Scientist: The target is an LPS-assembly lipoprotein from Hyphomicrobiales. Which part of it are we looking at?

Colleague: A long beta strand, with neighboring loops and a nearby helix. All structures and outcomes here come from computation, with nothing measured experimentally.

Scientist: The target sequence is MMLTACGFEPMYAERTGTPPAGTPGQGGGVQSDMSGTRVATIQDRVGQMLRNQLIDRLNPQGEPATPLYYLTVRLNEQKDEVLTRSDQFSTATNLRLNADYDIRDPQGNVLTTGYSRAITRYNTLQSQYGTIAAEDNARERASREVADDIRAKLAVFYAHRRGL

The starting design, a 77-residue minibinder, is SERAVKARVIELVLELEGRPGVEAIALKRTVWNDGRIIYTVTVEITDPNGRKTRRRYVIPYDEATDELTVTDIEDLN

This is the structural model for those sequences.
């Protein structure tokens, strides 16, 4: 009669709680979270620059075969010139990258969202080739800054999830 | 070319104003990931009394048709 586990254990088994955040020895856990983050394809050349820089920072040992997290980035680029009076020639342009990102689990649940922006400047040159090169350099610098910022924000997010 | 389109955008706005005392003071080109290109032009208008006002134009550029279309005009002051 008293060997049935039903009377005692069902009370505890029916109670579910949120697992405690944070476990001892989690220092390497954030790095595992980074390594388990798949960076989705980002459209356009600047998106490919950013994706490569994110992969370099998150997945230096290769992209995860079985991702724990999915990073999606929506990127836009803006160029600002100030024109004055009759002088329509500009020698400097501000290039702005704006990135909205989210992290999702494999079930598609949004775990966090964030934003990163970088502004870089380049000179407009008389040479078309020189202007293209300066613009590409500014774009790469902006994309590096965004990649560094996103990595830092993801590190904070993953640490917080682990109670660190 | 992008430079030629920028010049056309400014020329279009100045022609639409059609008066002296108008200066293009800002130009922004926004490129979205889906390939849309939108120009935003701010002009400053100085009346004969020296009072200044500002107006913003929003002008999508259709690369396929090479067309500029003013879709919004906003008085800023």
């Amino acid at each position: 009669m008293m060997l049935t586990a039903c009377g005692f254990e069902p009370m505890y088994a029916e109670r579910t709680g949120t697992p405690p955040a944070g476990t001892p020895g989690q220092g390497g856990g954030v790095q595992s979270d980074m390594s388990g983050t798949r960076v989705a394809t980002i459209q356009d050349r600047v998106g490919q620059m950013l994706r490569n820089q994110l992969i370099d920072r998150l997945n230096p040992q290769g992209e995860p075969a079985t991702p724990l997290y999915y990073l999606t980035v929506r990127l836009n680029e803006q160029k600002d010139e100030v024109l004055t009076r009759s002088d329509q020639f500009s020698t400097a342009t501000n290039l702005r990258l704006n990135a909205d990102y989210d992290i999702r689990d494999p079930q598609g649940n949004v775990l966090t969202t964030g934003y990163s922006r970088a502004i870089t400047r380049y000179n407009t040159l008389q040479s078309q080739y020189g202007t293209i090169a300066a613009e590409d350099n500014a774009r790469e610098r902006a994309s590096r800054e965004v990649a560094d910022d996103i990595r830092a924000k993801l590190a904070v997010f993953y640490a917080h999830r682990r109670g660190l | 070319s992008e430079r030629a389109v920028k010049a056309r955008v400014i020329e279009l706005v100045l022609e639409l104003e059609g008066r002296p005392g108008v200066e293009a003071i800002a130009l922004k080109r926004t490129v979205w990931n889906d390939g849309r290109i939108i120009y935003t032009v701010t002009v400053e208008i100085t009346d004969p009394n020296g009072r200044k006002t500002r107006r913003r134009y929003v002008i999508p550029y259709d690369e396929a048709t090479d067309e500029l279309t003013v879709t919004d005009i906003e008085d800023l002051n």

The first edit is K28W, in the binder's first strand.

Colleague: The starting design has no reliable placement on the target, so K28 has no known partner. The variant ranks worse. It also lacks a reliable placement, so contacts cannot explain the drop.

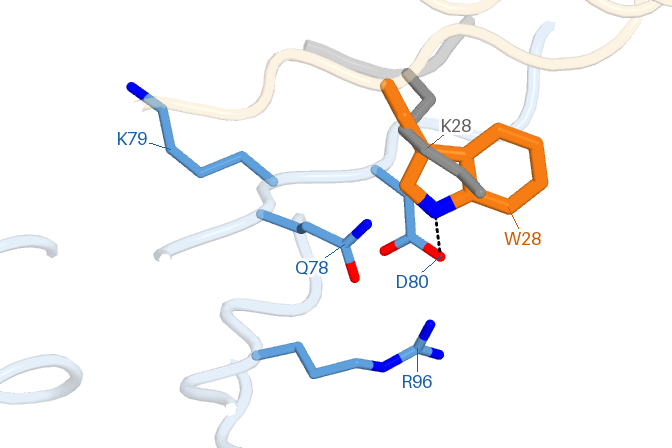
K28W near target Q78, K79, D80 and R96, with the old side chain gray, the new one orange and target residues blue. These views use one predicted model apiece and draw its polar contacts as dashes; some don't hold up in repeat predictions, and the text doesn't count them.

Scientist: What about K6R, in the binder's first helix?

Colleague: K6 likewise has no defined contacts. This variant scores far above the start and becomes the parent sequence. A credible complex appears, with R6 forming a salt bridge to target E81 and a hydrogen bond to the target's Q88 backbone. Arginine's broad guanidinium group probably anchors the helix better than lysine's single amine.

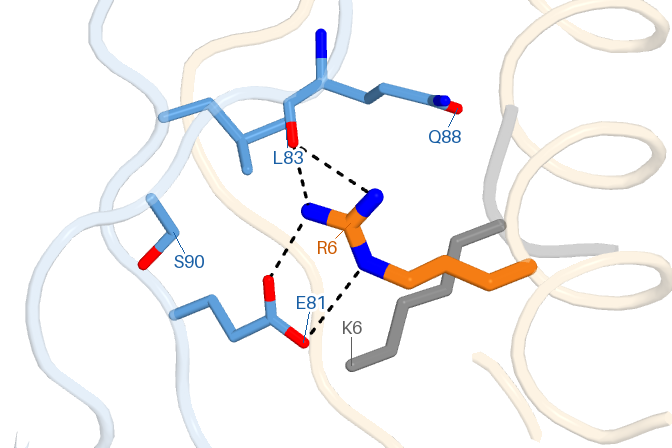
K6R with target E81, L83, Q88 and S90.

Scientist: And E2K, in the same helix?

Colleague: E2 forms a salt bridge with target K79, though it also lies near the target's acidic E135. The edit is expected to hurt badly. The binder loses its defined position, plausibly because attraction to K79 turns into repulsion.

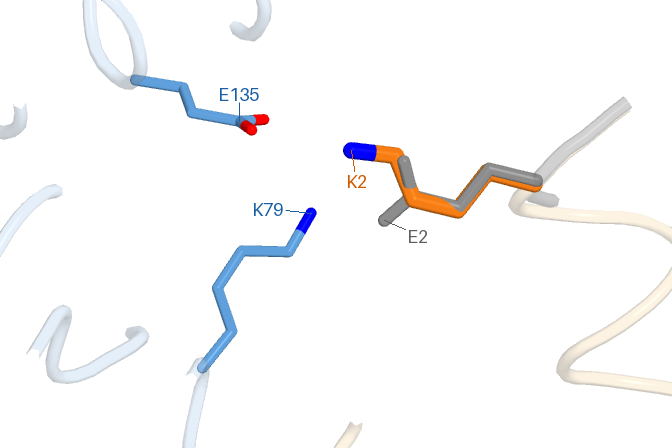
E2K laid onto the earlier pose, with target K79 and E135.

Scientist: How does R6L + W32Q fare?

Colleague: R6 holds target E81 and Q88, while W32, in the first strand, rests against target N76. Predicted binding is much weaker, and no dependable pose remains. Leucine cannot form the salt bridge, but the loss of tryptophan's broad surface could also contribute.

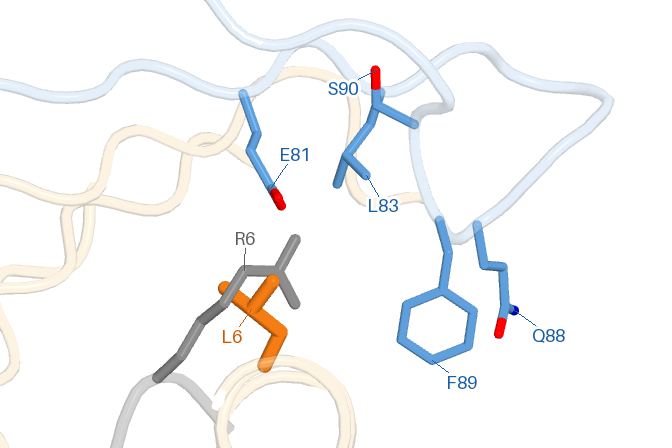
R6L with target E81, L83, Q88, F89 and S90.

Scientist: What happens with N33K, in the loop after that strand?

Colleague: N33 lies against target R74 and L75 and shares a backbone hydrogen bond with L75. The variant ranks far worse, with no trustworthy placement. A long, positive side chain may fit poorly in this turn beside R74.

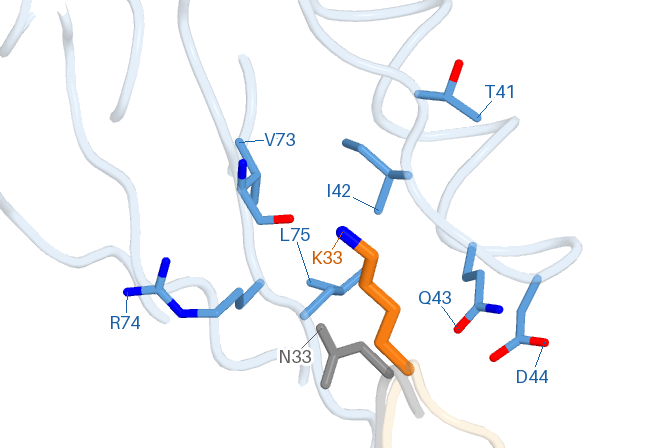
N33K laid onto the earlier pose, with target residues including I42, R74 and L75.

Scientist: Suppose we make E2T.

Colleague: That replaces the glutamate paired with target K79. It scores far below the parent sequence. T2 finds no lasting partner and the binder shifts: its T30, V31 and W32 gain contacts, but I25 and L27 lose their backbone bonds to target L83 and E81. The salt bridge may help keep the strands aligned.

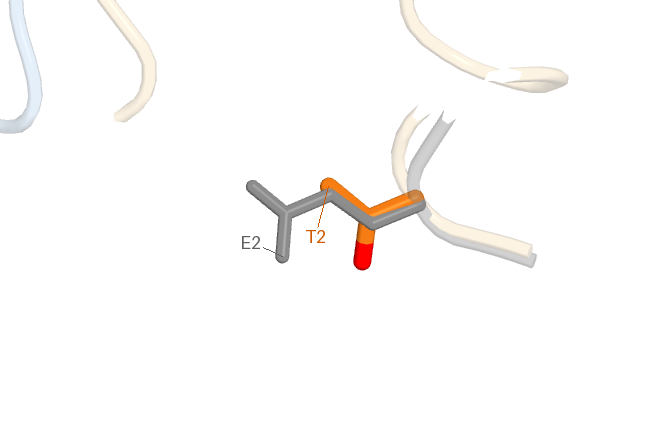
E2T with the old binder laid onto the new pose and no target residue close enough to draw.

Scientist: And R6E?

Colleague: Here the arginine bridging to target E81 and bonding to Q88 changes charge. This is predicted to destabilize the complex severely. No convincing pose survives, probably because two carboxylates would face each other.

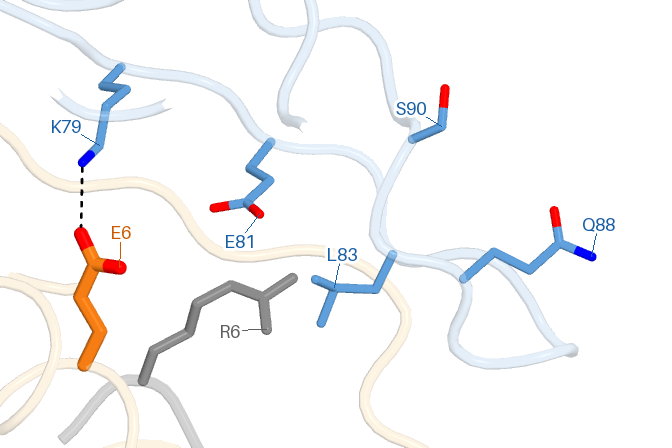
R6E with target K79, E81, L83, Q88 and S90.

Scientist: Next is K28R + V31T, both in the first strand.

Colleague: K28 leans on target D80, and V31 makes a backbone hydrogen bond with target E77. The pair is expected to help greatly and becomes the parent sequence. R28 forms a salt bridge with D80 and lies along target Q78, despite the target's positive R96 nearby. T31 keeps the backbone bond, while N33 loses touch with R74. The new bridge is a plausible cause, but neither edit appears alone.

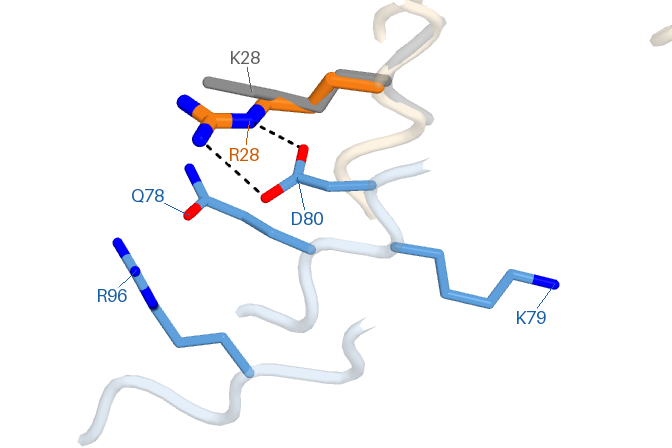
K28R with target Q78, K79, D80 and R96.

Scientist: What about A26L + W32Y, along that strand?

Colleague: A26 only grazes target E81, and W32 rests on N76. The variant ranks about level, so the parent sequence stays. L26 brushes target D80, E81 and V82, Y32 still covers N76, and binder I10 picks up target L83. One aromatic ring seems able to replace another, although the edits could offset each other.

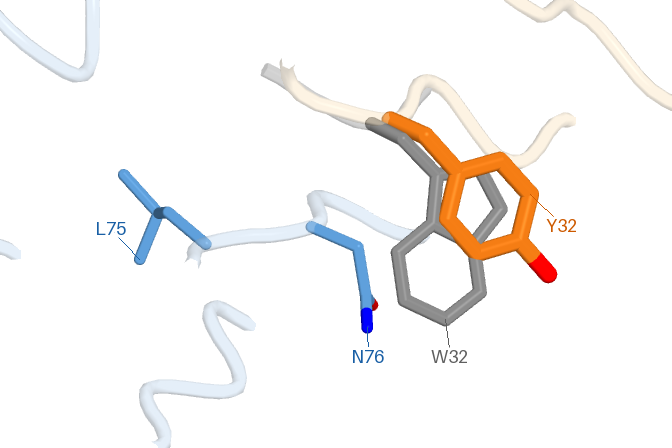
W32Y with target L75 and N76.

Scientist: And R28E?

Colleague: R28 contacts target Q78 and bridges to D80, close to R96. Predicted binding becomes far weaker. E28 hydrogen bonds to Q78 but puts a negative charge beside D80, which suggests that D80 matters more here than R96.

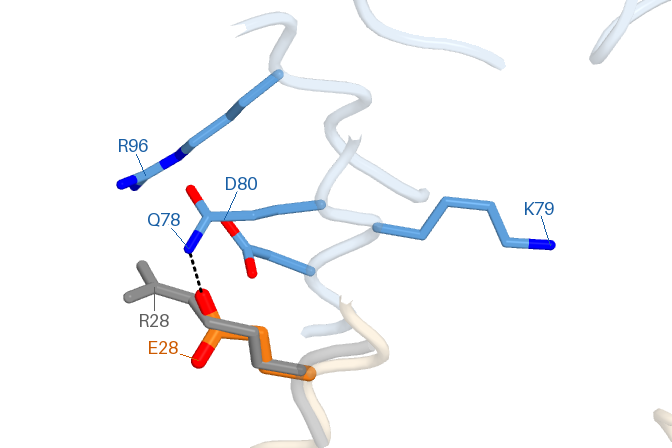
R28E with target Q78, K79, D80 and R96.

Scientist: How about E2Y?

Colleague: E2 still pairs with target K79, near E135. The variant falls far below the parent sequence in rank. Y2 lies against K79, and binder L27 gains contact with target L83, but packing apparently cannot replace the charge pair. Lysine, threonine and tyrosine all lack that negative charge.

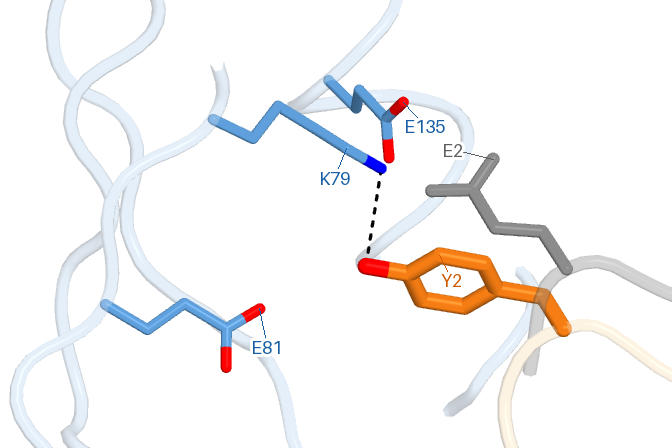
E2Y with target K79, E81 and E135.

Scientist: What does A26H do?

Colleague: The alanine makes only glancing contact with target E81. This variant ranks better and becomes the parent sequence. H26 settles against target V82, and binder E11 gains a hydrogen bond to target Q88. The flat ring may fit V82 more snugly than alanine or leucine does.

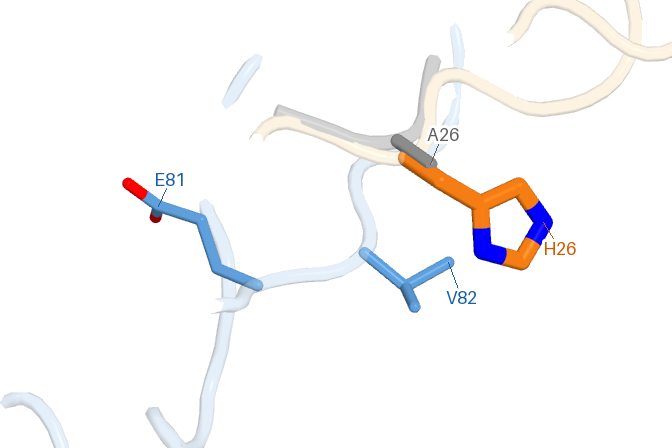
A26H with target E81 and V82.

Scientist: And I10D, in the first helix?

Colleague: I10 sits against target Q88. The edit is expected to hurt a great deal. D10 has no persistent contact, and although binder V13 reaches target L83, the E2 bridge to K79 and binder R3's contact with target Q128 disappear. A short, charged side chain probably unsettles the helix's seating.

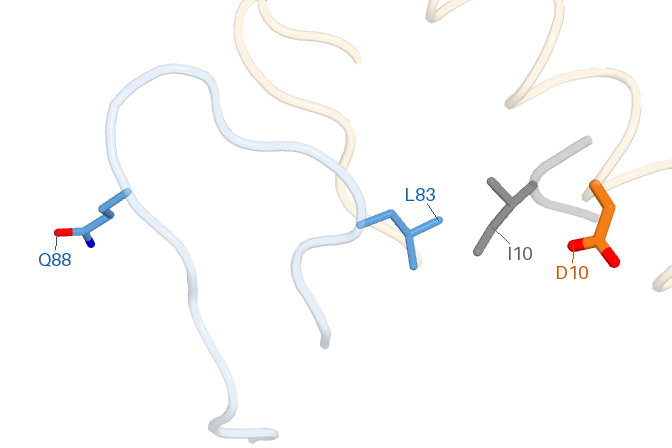
I10D with target L83 and Q88.

Scientist: What about R19H, in a binder loop?

Colleague: R19 hydrogen bonds through its backbone to target R85. The variant scores about the same and is not kept. H19 has no stable contact, and the E11 bond to Q88 goes too, so both interactions seem dispensable.

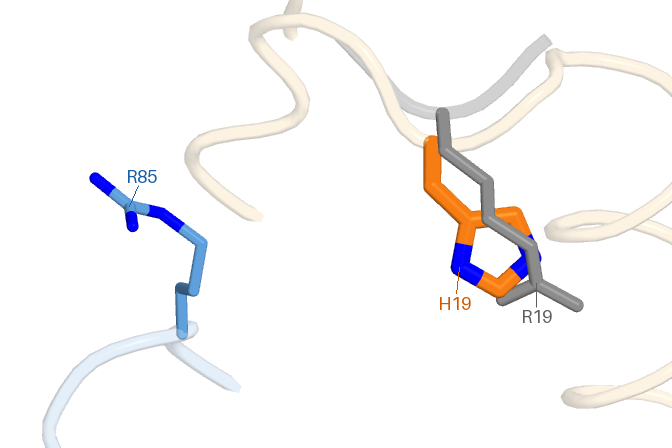
R19H with target R85.

Scientist: Then R28L + N33Q?

Colleague: R28 engages target Q78 and D80. N33 now nestles against target I42 and L75, bonding to the L75 backbone through its own backbone and side chain. The pair is predicted to destabilize the complex strongly. The binder slides: L28 takes over L27's backbone bond to E81, binder R29 bridges to D80, Q33 moves to N76, and I25 loses its bond to L83. The strand pairing appears to slip, and either edit could be responsible.

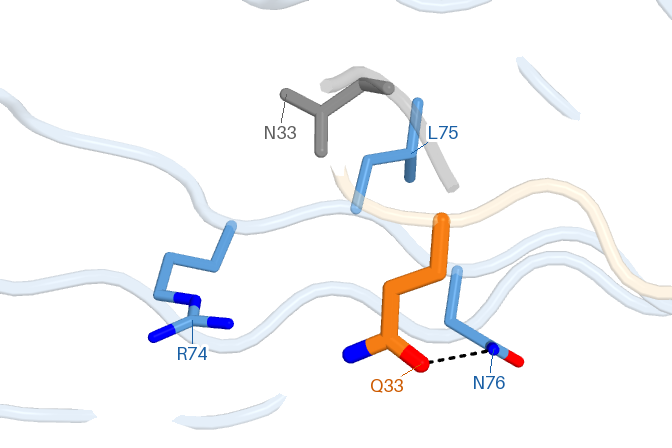
N33Q with the old binder laid onto the new pose, beside target R74, L75 and N76.

Scientist: And R6K + H26A?

Colleague: R6 bridges to target E81, and H26 covers V82. The variant ranks much worse. K6 keeps the bridge, but A26 only skims E81 and L83. Binder E23 gains target R85, while R3 loses Q128, and I10 and E11 lose Q88. Both edits undo earlier gains, so both probably contribute, and a salt bridge alone seems insufficient at position 6.

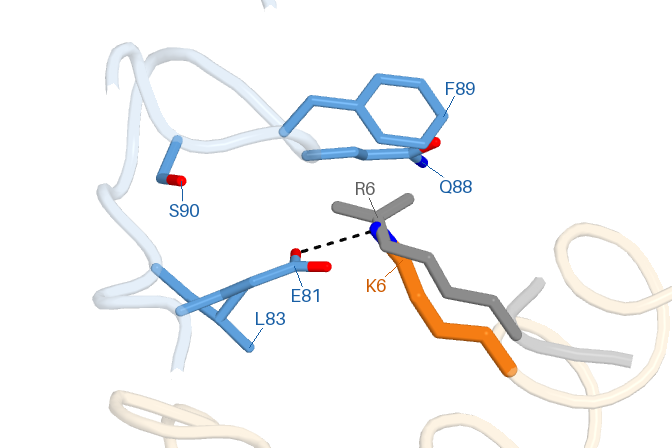
R6K with target E81, L83, Q88, F89 and S90.

Scientist: What about R3A, in the first helix?

Colleague: R3 rests against target Q128. Predicted binding is essentially unchanged, and the parent sequence stays. A3 makes no regular contact and the E11 bond to Q88 is lost, suggesting that both are peripheral.

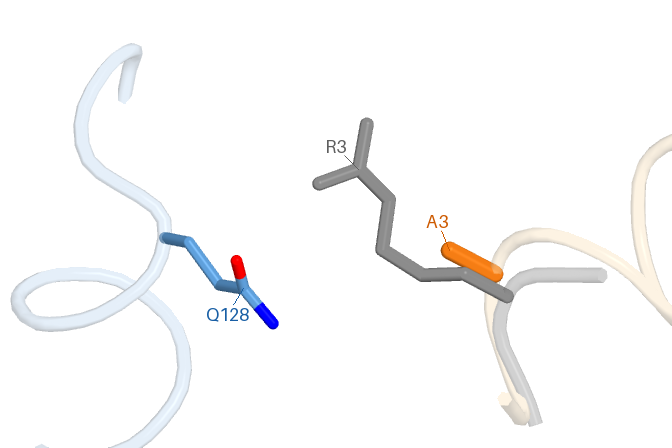
R3A with target Q128.

Scientist: Which design is best overall?

Colleague: The one carrying K6R + A26H + K28R + V31T, which ranks far above the start and has a confidently predicted interface. Its sequence is SERAVRARVIELVLELEGRPGVEAIHLRRTTWNDGRIIYTVTVEITDPNGRKTRRRYVIPYDEATDELTVTDIEDLN

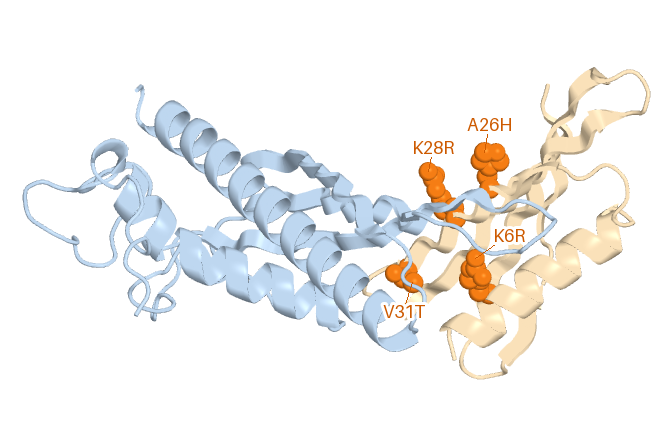
The final complex, with the target pale blue, the binder pale orange and side chains that differ from the start as orange spheres.

Scientist: So what does this target want from a binder?

Colleague: The predictions favor a strand paired with the target's own, with backbone bonds from binder I25, L27, R29, T31 and N33 to target L83, E81, K79, E77 and L75. Around that, they favor matched charges: glutamate at binder position 2 for target K79, arginine at 6 for E81, and arginine at 28 for D80. They also favor a nonpolar side chain like isoleucine at 10 against Q88, histidine at 26 against V82, and asparagine at 33 beside L75. An aromatic ring at 32 appears compatible with N76, and positions 3 and 19 look tolerant. They argue against removing or reversing the key charges, shortening R6 to lysine, putting an acid at 10, or lengthening the side chain at 33.